Designing an antibody Fv against an H-NS family protein

Target, an H-NS histone family protein from Comamonadaceae: MAKELTLAELQAQIEELQNKAQAIIQAEKAGVIEGMKAQILQYGITASELGFKTSEAAKSAKASGAGKTATVPMYKNKDNEGETWHGGKGRLPLWLQAILKEIQKTKPEAGNPELKQWLDENGYKI

Starting Fv: VH: EVQLQQSGAELVKPGASVKLSCTASGFDFTFWGMHWVKQRPEQGLEWIGRILSGHGDTKYDPKFQGKATITADTSSNAAYLQLSSLTSEDTAVYFCARGFMGLPYWGQGTLVTVSS VL: DIVLTQSPASLAVSLGQRATISCRASESLDDDDYDRLHWYQQKPGQPPKLLIYRASTLESGIPTRFSGSGSRTDFTLTINPVEADDVATYYCQQSKSTPYAFGGGTKLEIK

Co-folded model of the target and the binder:
């Protein structure tokens, strides 16, 4: 009979399989990208139609942020105007953690996308 | 359990005003937006507007500017829709709904009949 | 203002078959990587019932034979298989910008 694997041997096999899966994804990605490029060219699809910012919009956003601040506020707390949020990645301010917690009572898996939608719908956007 | 209880049917004369109520329970009234939706007999749904109950901020469809006024009272957990200068075109069922990622919670509707 | 155009206005489908309802928006409904388009079912004498939010997410308690697809400006509600209980009027609604418009509705009947 084959030997039973120890816990450590099973964990090593899991890690190896995860690494192999990543390698397969990287190897296949090139072909997927070429297929996407062909369809983009065939139908004349623009970057903005795919939801990417154009280079002009990206340069404008970068220029306004590159001078002095990494972020420009997008949201403001209605109950304390000194509390703002840029809407991006990073640590979530405490006032927003409280709002997100209330949303999660209805939508337990809610995260930043749901928080942003709540802020937009409730008029917190600057 | 989220519940939206609306006031009873109204029969009113042309030119008058009416104020409909929507009383909320089962959630923090100050946290959620309250919406009003019109449906004329055998017709589609028309979004009238919404109020952010905690701050009193309102938004309206331009078609209802001057016709509809939305208010809220956080002490009674109620949203209100006032309709002014009533005409036969205002004969409809009026729904309140609680927002966020669509309108998942609705009141039972209030029929307003404008009788000439 | 964003206009939603539903088609067809009415639809007759045999039991067990597929029903497909279209909603087209005058502007992209994409906002922060989510389409702010929702689908409702309404039966006579009842308030509307949310079926699907954000184009494709099924509301809790809604049967899986309802599905939503599409993005940006073109959206589809699919009912497969159609059951007798599905006789109703279906509405799309956008919540990207005020005024939050509804589509004109699609009446579904059993053939």
């Amino acid at each position: 009979m084959a030997k039973e694997l120890t816990l450590a041997e099973l964990q090593a096999q899991i890690e190896e399989l995860q690494n192999k899966a990543q390698a397969i994804i990287q190897a296949e990605k090139a072909g997927v990208i070429e297929g996407m490029k062909a369809q983009i060219l065939q139908y004349g699809i623009t970057a903005s139609e795919l939801g990417f910012k154009t280079s002009e919009a990206a340069k404008s956003a970068k220029a306004s942020g590159a001078g002095k601040t990494a972020t420009v506020p997008m949201y403001k707390n209605k109950d304390n105007e000194g509390e703002t949020w840029h809407g991006g990645k990073g640590r979530l301010p405490l006032w927003l953690q409280a709002i997100l917690k209330e949303i999660q009572k209805t939508k337990p898996e809610a995260g930043n996308p749901e928080l942003k939608q709540w802020l937009d719908e409730n008029g917190y956007k600057i | 359990e989220v519940q939206l209880q609306q006031s009873g049917a109204e029969l009113v004369k042309p030119g008058a005003s009416v104020k409909l109520s929507c009383t909320a329970s089962g959630f923090d009234f100050t946290f959620w937006g309250m919406h009003w939706v019109k449906q004329r007999p055998e017709q589609g749904l028309e979004w009238i507007g919404r109020i952010l109950s905690g701050h009193g901020d309102t938004k309206y469809d331009p078609k209802f500017q001057g016709k509809a006024t939305i208010t809220a009272d956080t002490s009674s957990n109620a949203a209100y829709l006032q309709l002014s200068s009533l005409t036969s075109e205002d004969t409809a069922v009026y729904f309140c709904a609680r927002g966020f990622m669509g309108l998942p919670y609705w009141g039972q509707g209030t029929l307003v009949t404008v009788s000439s | 203002d964003i206009v939603l155009t539903q088609s067809p206005a009415s639809l007759a489908v045999s039991l067990g078959q597929r029903a497909t309802i279209s909603c087209r928006a005058s502007e992209s409904l994409d906002d922060d990587d989510y389409d702010r388009l929702h689908w409702y079912q309404q039966k006579p004498g009842q308030p509307p019932k949310l079926l699907i939010y954000r184009a494709s997410t099924l509301e809790s308690g809604i049967p899986t034979r309802f599905s939503g697809s599409g993005s940006r400006t073109d959206f589809t509600l699919t009912i497969n298989p159609v059951e007798a209980d599905d006789v109703a009027t279906y509405y799309c609604q956008q919540s990207k910008s005020t005024p939050y418009a509804f589509g004109g509705g699609t009446k579904l009947e059993i053939k």

The site comprises helical residues from Ile99 to Asn122, plus loop residues including Lys78, Asp79, Lys107 and Tyr124. Binder residues are marked VH or VL and numbered sequentially along each chain; unmarked residues are the target's. All structures and outcomes here are computed predictions, not laboratory measurements. Each round mutates the parent sequence, the best design so far, and is compared with it.

1. What does VH leucine 52 to tyrosine do? This CDR-H2 leucine rests against Asn122. Result: predicted affinity is higher, and the mutation is kept. The tyrosine also reaches Trp118 and hydrogen-bonds to Tyr124, suggesting that a larger ring with a hydroxyl suits this aromatic patch.

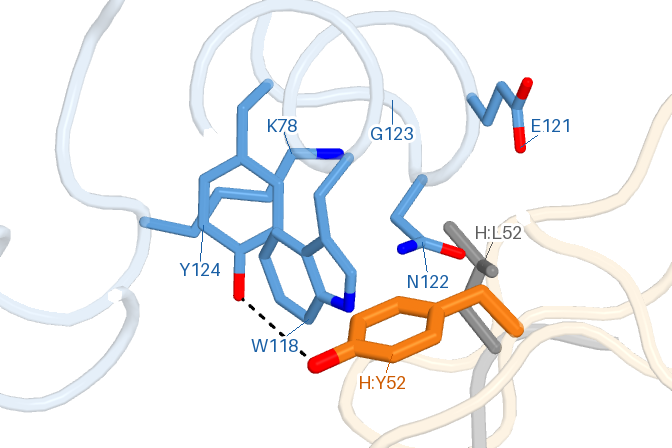
VH leucine 52 to tyrosine near Trp118, Asn122 and Tyr124, with the old side chain gray, the new orange and the target blue. Only one of the repeated predictions is pictured each time, with dashes for its possible hydrogen bonds; the text follows the consensus of the predictions, so the two can differ.

2. What about VH phenylalanine 31 to isoleucine with VH arginine 98 to tyrosine? The CDR-H1 phenylalanine lies against Ile99, Glu102, Ile103 and Trp118; the CDR-H3 arginine grazes Thr106. Result: predicted binding is greatly reduced. No reliable pose emerges. Isoleucine may fill the largely hydrophobic patch poorly, but either mutation could be responsible.

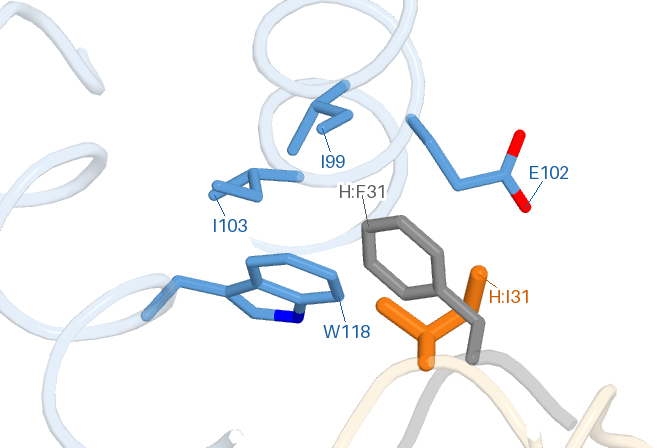
VH phenylalanine 31 to isoleucine, overlaid on the parent pose, near Ile99, Ile103 and Trp118.

3. How does VH phenylalanine 31 to leucine fare with VL arginine 36 to glutamate? The former occupies that same patch; the CDR-L1 arginine touches Gln117 and salt-bridges Asp120. Result: the modelled interaction gets much weaker. The pose is uncertain, though losing the ring and placing an acid near Asp120 are both plausible causes.

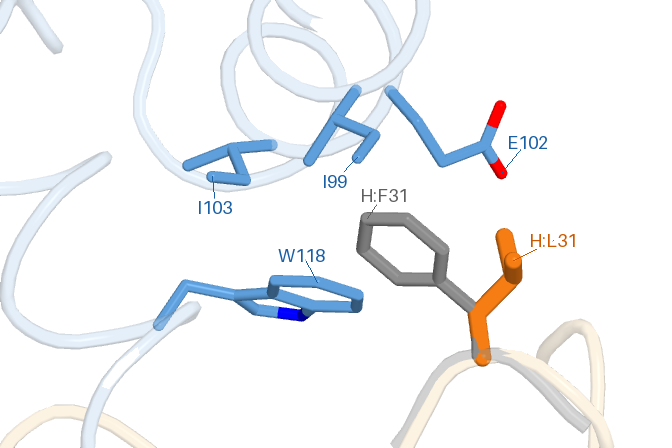
VH phenylalanine 31 to leucine, overlaid on the parent pose, near Ile99, Ile103 and Trp118.

4. What follows from VH histidine 55 to glutamine and VL tyrosine 53 to tryptophan? The CDR-H2 histidine contacts Lys78 and hydrogen-bonds to Tyr124; the framework tyrosine hydrogen-bonds to Lys107. Result: predicted affinity is lower. Without a dependable pose, contacts cannot explain why.

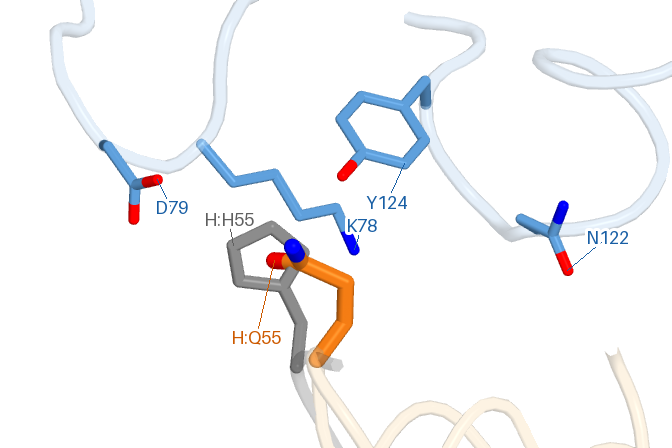
VH histidine 55 to glutamine, overlaid on the parent pose, near Lys78 and Tyr124.

5. What about VH phenylalanine 31 to methionine with VH tryptophan 32 to tyrosine? Both CDR-H1 rings touch Trp118, and the tryptophan also meets Thr106. Result: predicted binding is sharply reduced, again with no trustworthy pose. Flexible methionine may be a poor substitute for a flat ring.

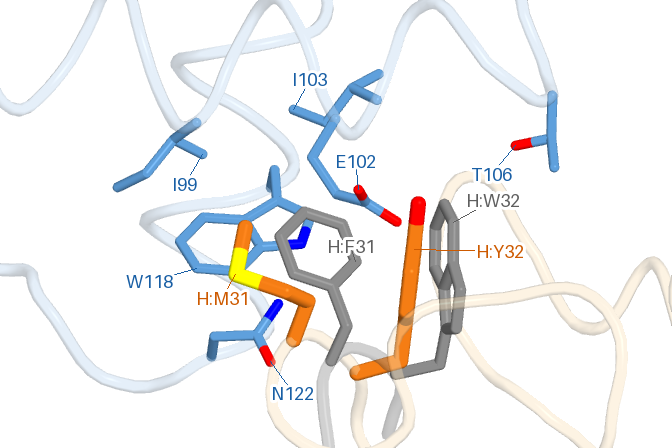
VH phenylalanine 31 to methionine and tryptophan 32 to tyrosine near Ile103, Thr106 and Trp118.

6. What do VH tyrosine 52 to aspartate and VH glycine 54 to arginine do? The tyrosine contacts Trp118, Asn122 and Tyr124; the glycine has no stable partner. Result: the modelled interaction gets stronger, and both mutations carry forward. The aspartate salt-bridges Lys78 while the arginine brushes Asp79. Complementing this loop's charges probably helps, though neither mutation is tested alone.

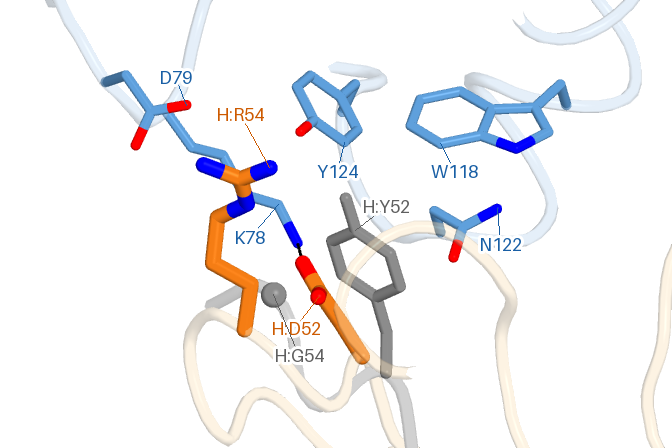
VH tyrosine 52 to aspartate and glycine 54 to arginine near Lys78 and Asp79.

7. What does VH glycine 33 to alanine do? This CDR-H1 glycine's backbone hydrogen-bonds to Asn122. Result: predicted binding is essentially unchanged, so the parent sequence stays. The alanine lightly touches Glu121 and Asn122; a methyl group apparently fits but adds little.

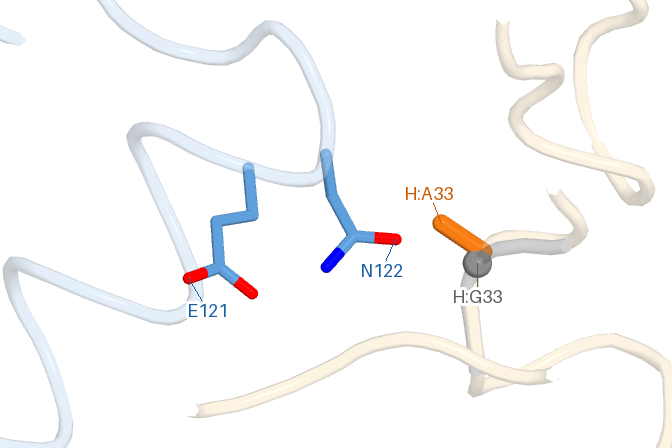
VH glycine 33 to alanine near Glu121 and Asn122.

8. How does VH aspartate 52 to tyrosine fare with VL arginine 36 to phenylalanine? The aspartate salt-bridges Lys78; the arginine touches Gln117 and salt-bridges Asp120. Result: predicted affinity is far lower. The pose shifts, the tyrosine meets Glu121 and Asn122, and the phenylalanine retains only Gln117. Losing both salt bridges may contribute, as may VH Trp32 leaving Trp118.

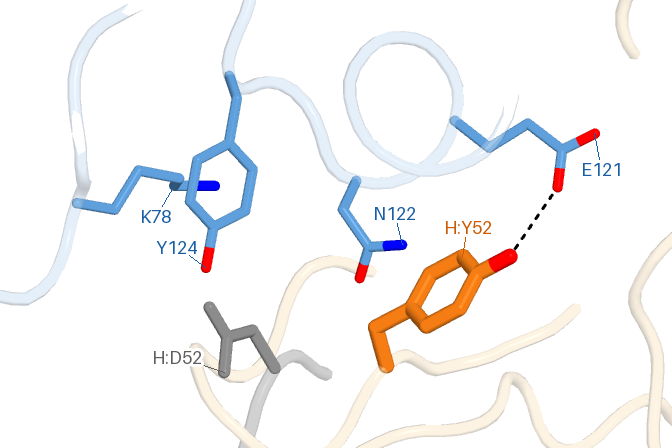
VH aspartate 52 to tyrosine near Lys78, Glu121 and Asn122.

9. What about VH aspartate 52 to tyrosine with VH methionine 101 to leucine? The aspartate pairs with Lys78; the CDR-H3 methionine lies along Lys107, Glu114 and Gln117. Result: predicted binding is improved, giving a new parent sequence. The tyrosine regains its round 1 contacts, now with VH Arg54 nearby. The leucine touches only Lys107, which gains a salt bridge to VL Glu59. Either mutation may drive the gain, but tyrosine alone seems unlikely to explain round 8.

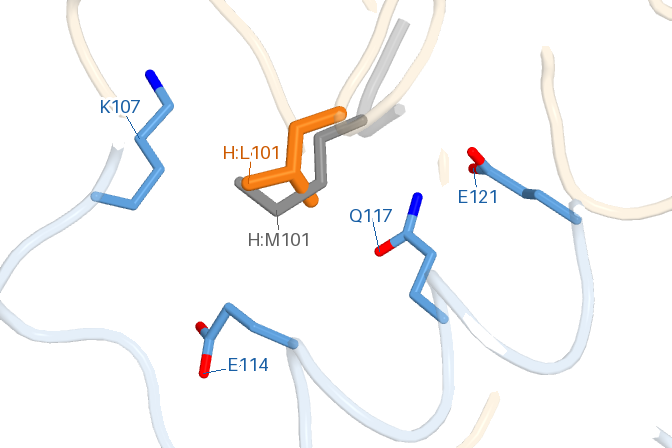
VH methionine 101 to leucine near Lys107, Glu114 and Gln117.

10. What follows from VH glycine 33 to aspartate and VL arginine 54 to alanine? The glycine skims Asn122; the CDR-L2 arginine salt-bridges Glu114. Result: the modelled interaction gets far weaker. In a shifted pose, the aspartate sits near Glu121 and the alanine has no lasting contact. Charge repulsion and the lost salt bridge could both matter.

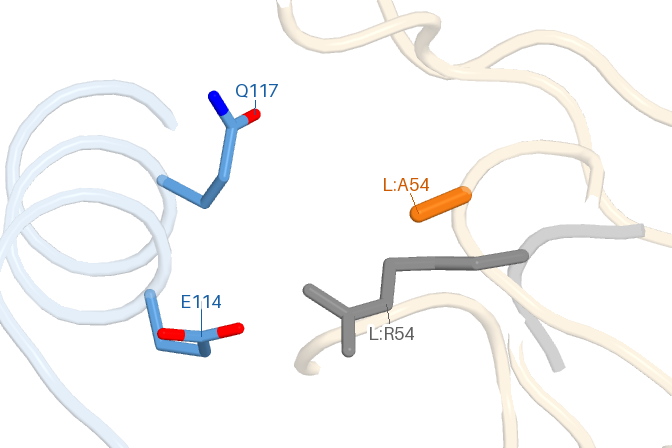
VL arginine 54 to alanine near Glu114 and Gln117.

11. What do VH phenylalanine 100 to proline and VL arginine 36 to serine do? The CDR-H3 phenylalanine sits among Ile103, Glu114, Gln117 and Trp118; the arginine now touches just Gln117. Result: predicted affinity is much lower. The binder moves, with proline against Trp118 and Glu121 and serine out of steady contact. Both smaller side chains probably leave gaps.

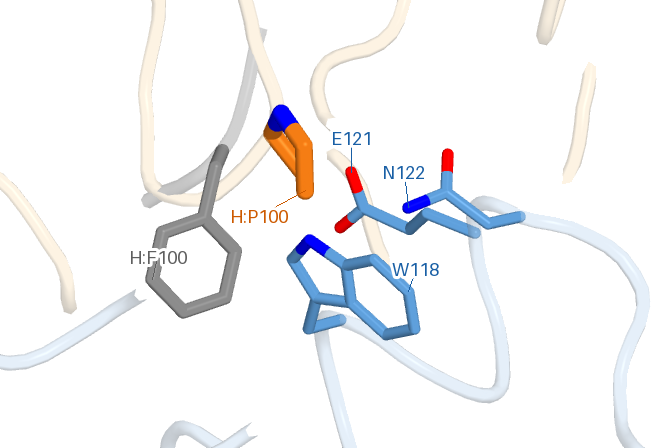
VH phenylalanine 100 to proline, with the parent overlaid on the new pose, near Trp118 and Glu121.

12. How does VH glycine 33 to leucine fare with VH leucine 101 to phenylalanine? The glycine grazes Asn122; the existing leucine contacts Lys107. Result: predicted binding is greatly reduced. Yet the new leucine presses on Glu121 and Asn122, and the phenylalanine adds Glu114 and Gln117. These extra contacts may reflect crowding, or greasy bulk covering charged groups.

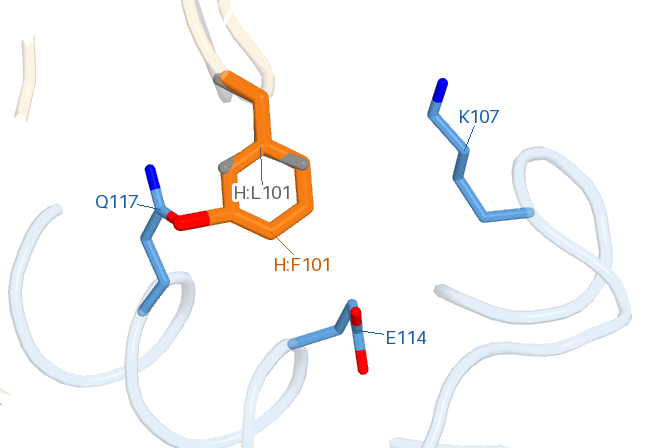
VH leucine 101 to phenylalanine, with the parent overlaid on the new pose, near Lys107, Glu114 and Gln117.

13. What does VH tryptophan 32 to tyrosine do alone? The tryptophan rests on Thr106 and Trp118. Result: predicted affinity is about the same, and the mutation is not kept. The tyrosine only brushes Glu102, Thr106 and Asn122. This tolerance points to the methionine as the likelier problem in round 5.

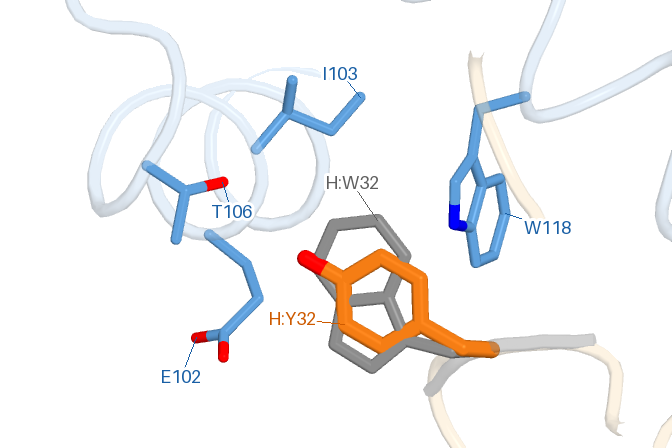
VH tryptophan 32 to tyrosine near Glu102, Thr106 and Trp118.

14. What about VL tyrosine 34 to arginine? This CDR-L1 tyrosine lies against Pro113. Result: the modelled interaction holds about level, so the parent sequence stands. The arginine keeps Pro113 and salt-bridges Glu114, perhaps gaining little because VL Arg54 already pairs with that acid in the parent.

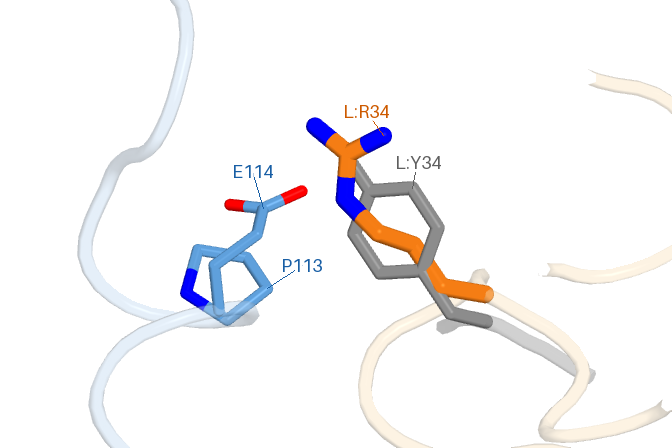
VL tyrosine 34 to arginine, with the parent overlaid on the new pose, near Pro113 and Glu114.

15. What follows from VH glycine 33 to alanine and VL arginine 36 to phenylalanine? The glycine skims Asn122; the arginine touches Gln117. Result: predicted affinity is higher, and both mutations are kept. The pose shifts, but each keeps its partner, so contacts do not explain the gain. Unlike in round 8, the arginine has no salt bridge to lose, which may make the ring affordable.

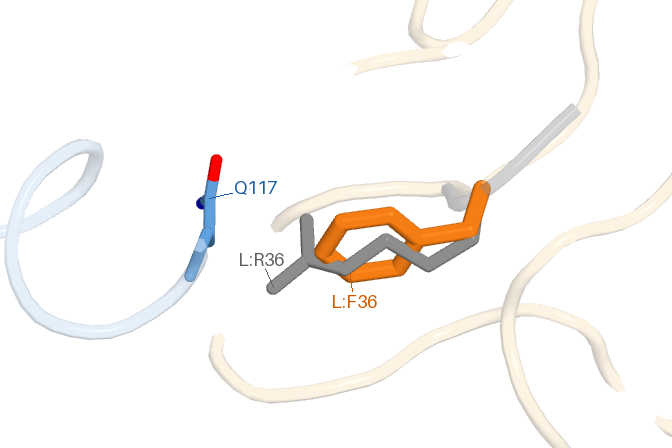
VL arginine 36 to phenylalanine, with the parent overlaid on the new pose, near Gln117.

Round 15 gives the best design, carrying VH Ala33, Tyr52, Arg54 and Leu101 and VL Phe36. Its predicted binding is greatly improved over the start, with moderate confidence in the modelled interface.

Final Fv: VH: EVQLQQSGAELVKPGASVKLSCTASGFDFTFWAMHWVKQRPEQGLEWIGRIYSRHGDTKYDPKFQGKATITADTSSNAAYLQLSSLTSEDTAVYFCARGFLGLPYWGQGTLVTVSS VL: DIVLTQSPASLAVSLGQRATISCRASESLDDDDYDFLHWYQQKPGQPPKLLIYRASTLESGIPTRFSGSGSRTDFTLTINPVEADDVATYYCQQSKSTPYAFGGGTKLEIK

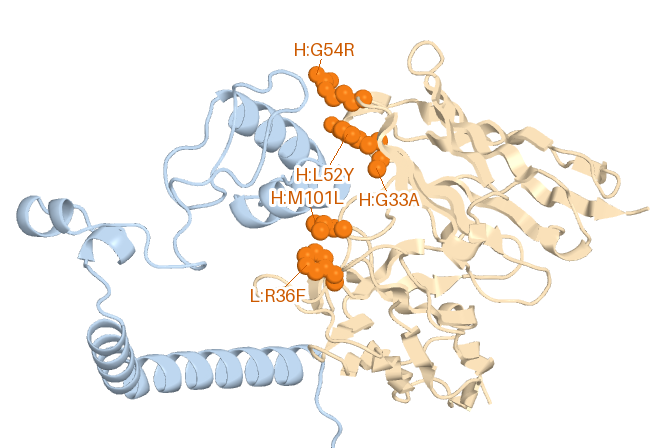
The final complex, with the target pale blue, the binder pale orange and side chains differing from the start as orange spheres.

Against this target, the predictions favor aromatic rings around Trp118: VH Phe31 and Phe100, which also cover Ile103, and VH Tyr52, which hydrogen-bonds to Tyr124. VH position 32 accepts tryptophan or tyrosine. Around this core they favor complementary charges, with VH Arg54 at Asp79, VL Arg54 at Glu114 and VL Glu59 at Lys107. VH position 33 suits glycine or alanine, VH position 101 a medium hydrophobic side chain, and VL position 36 one large enough to reach Gln117, such as arginine or, depending on context, phenylalanine.

The predictions discourage removing the rings at VH positions 31 and 100, adding bulk at VH positions 33 and 101, and placing acids near Asp120 or Glu121, though all these warnings rest on paired mutations.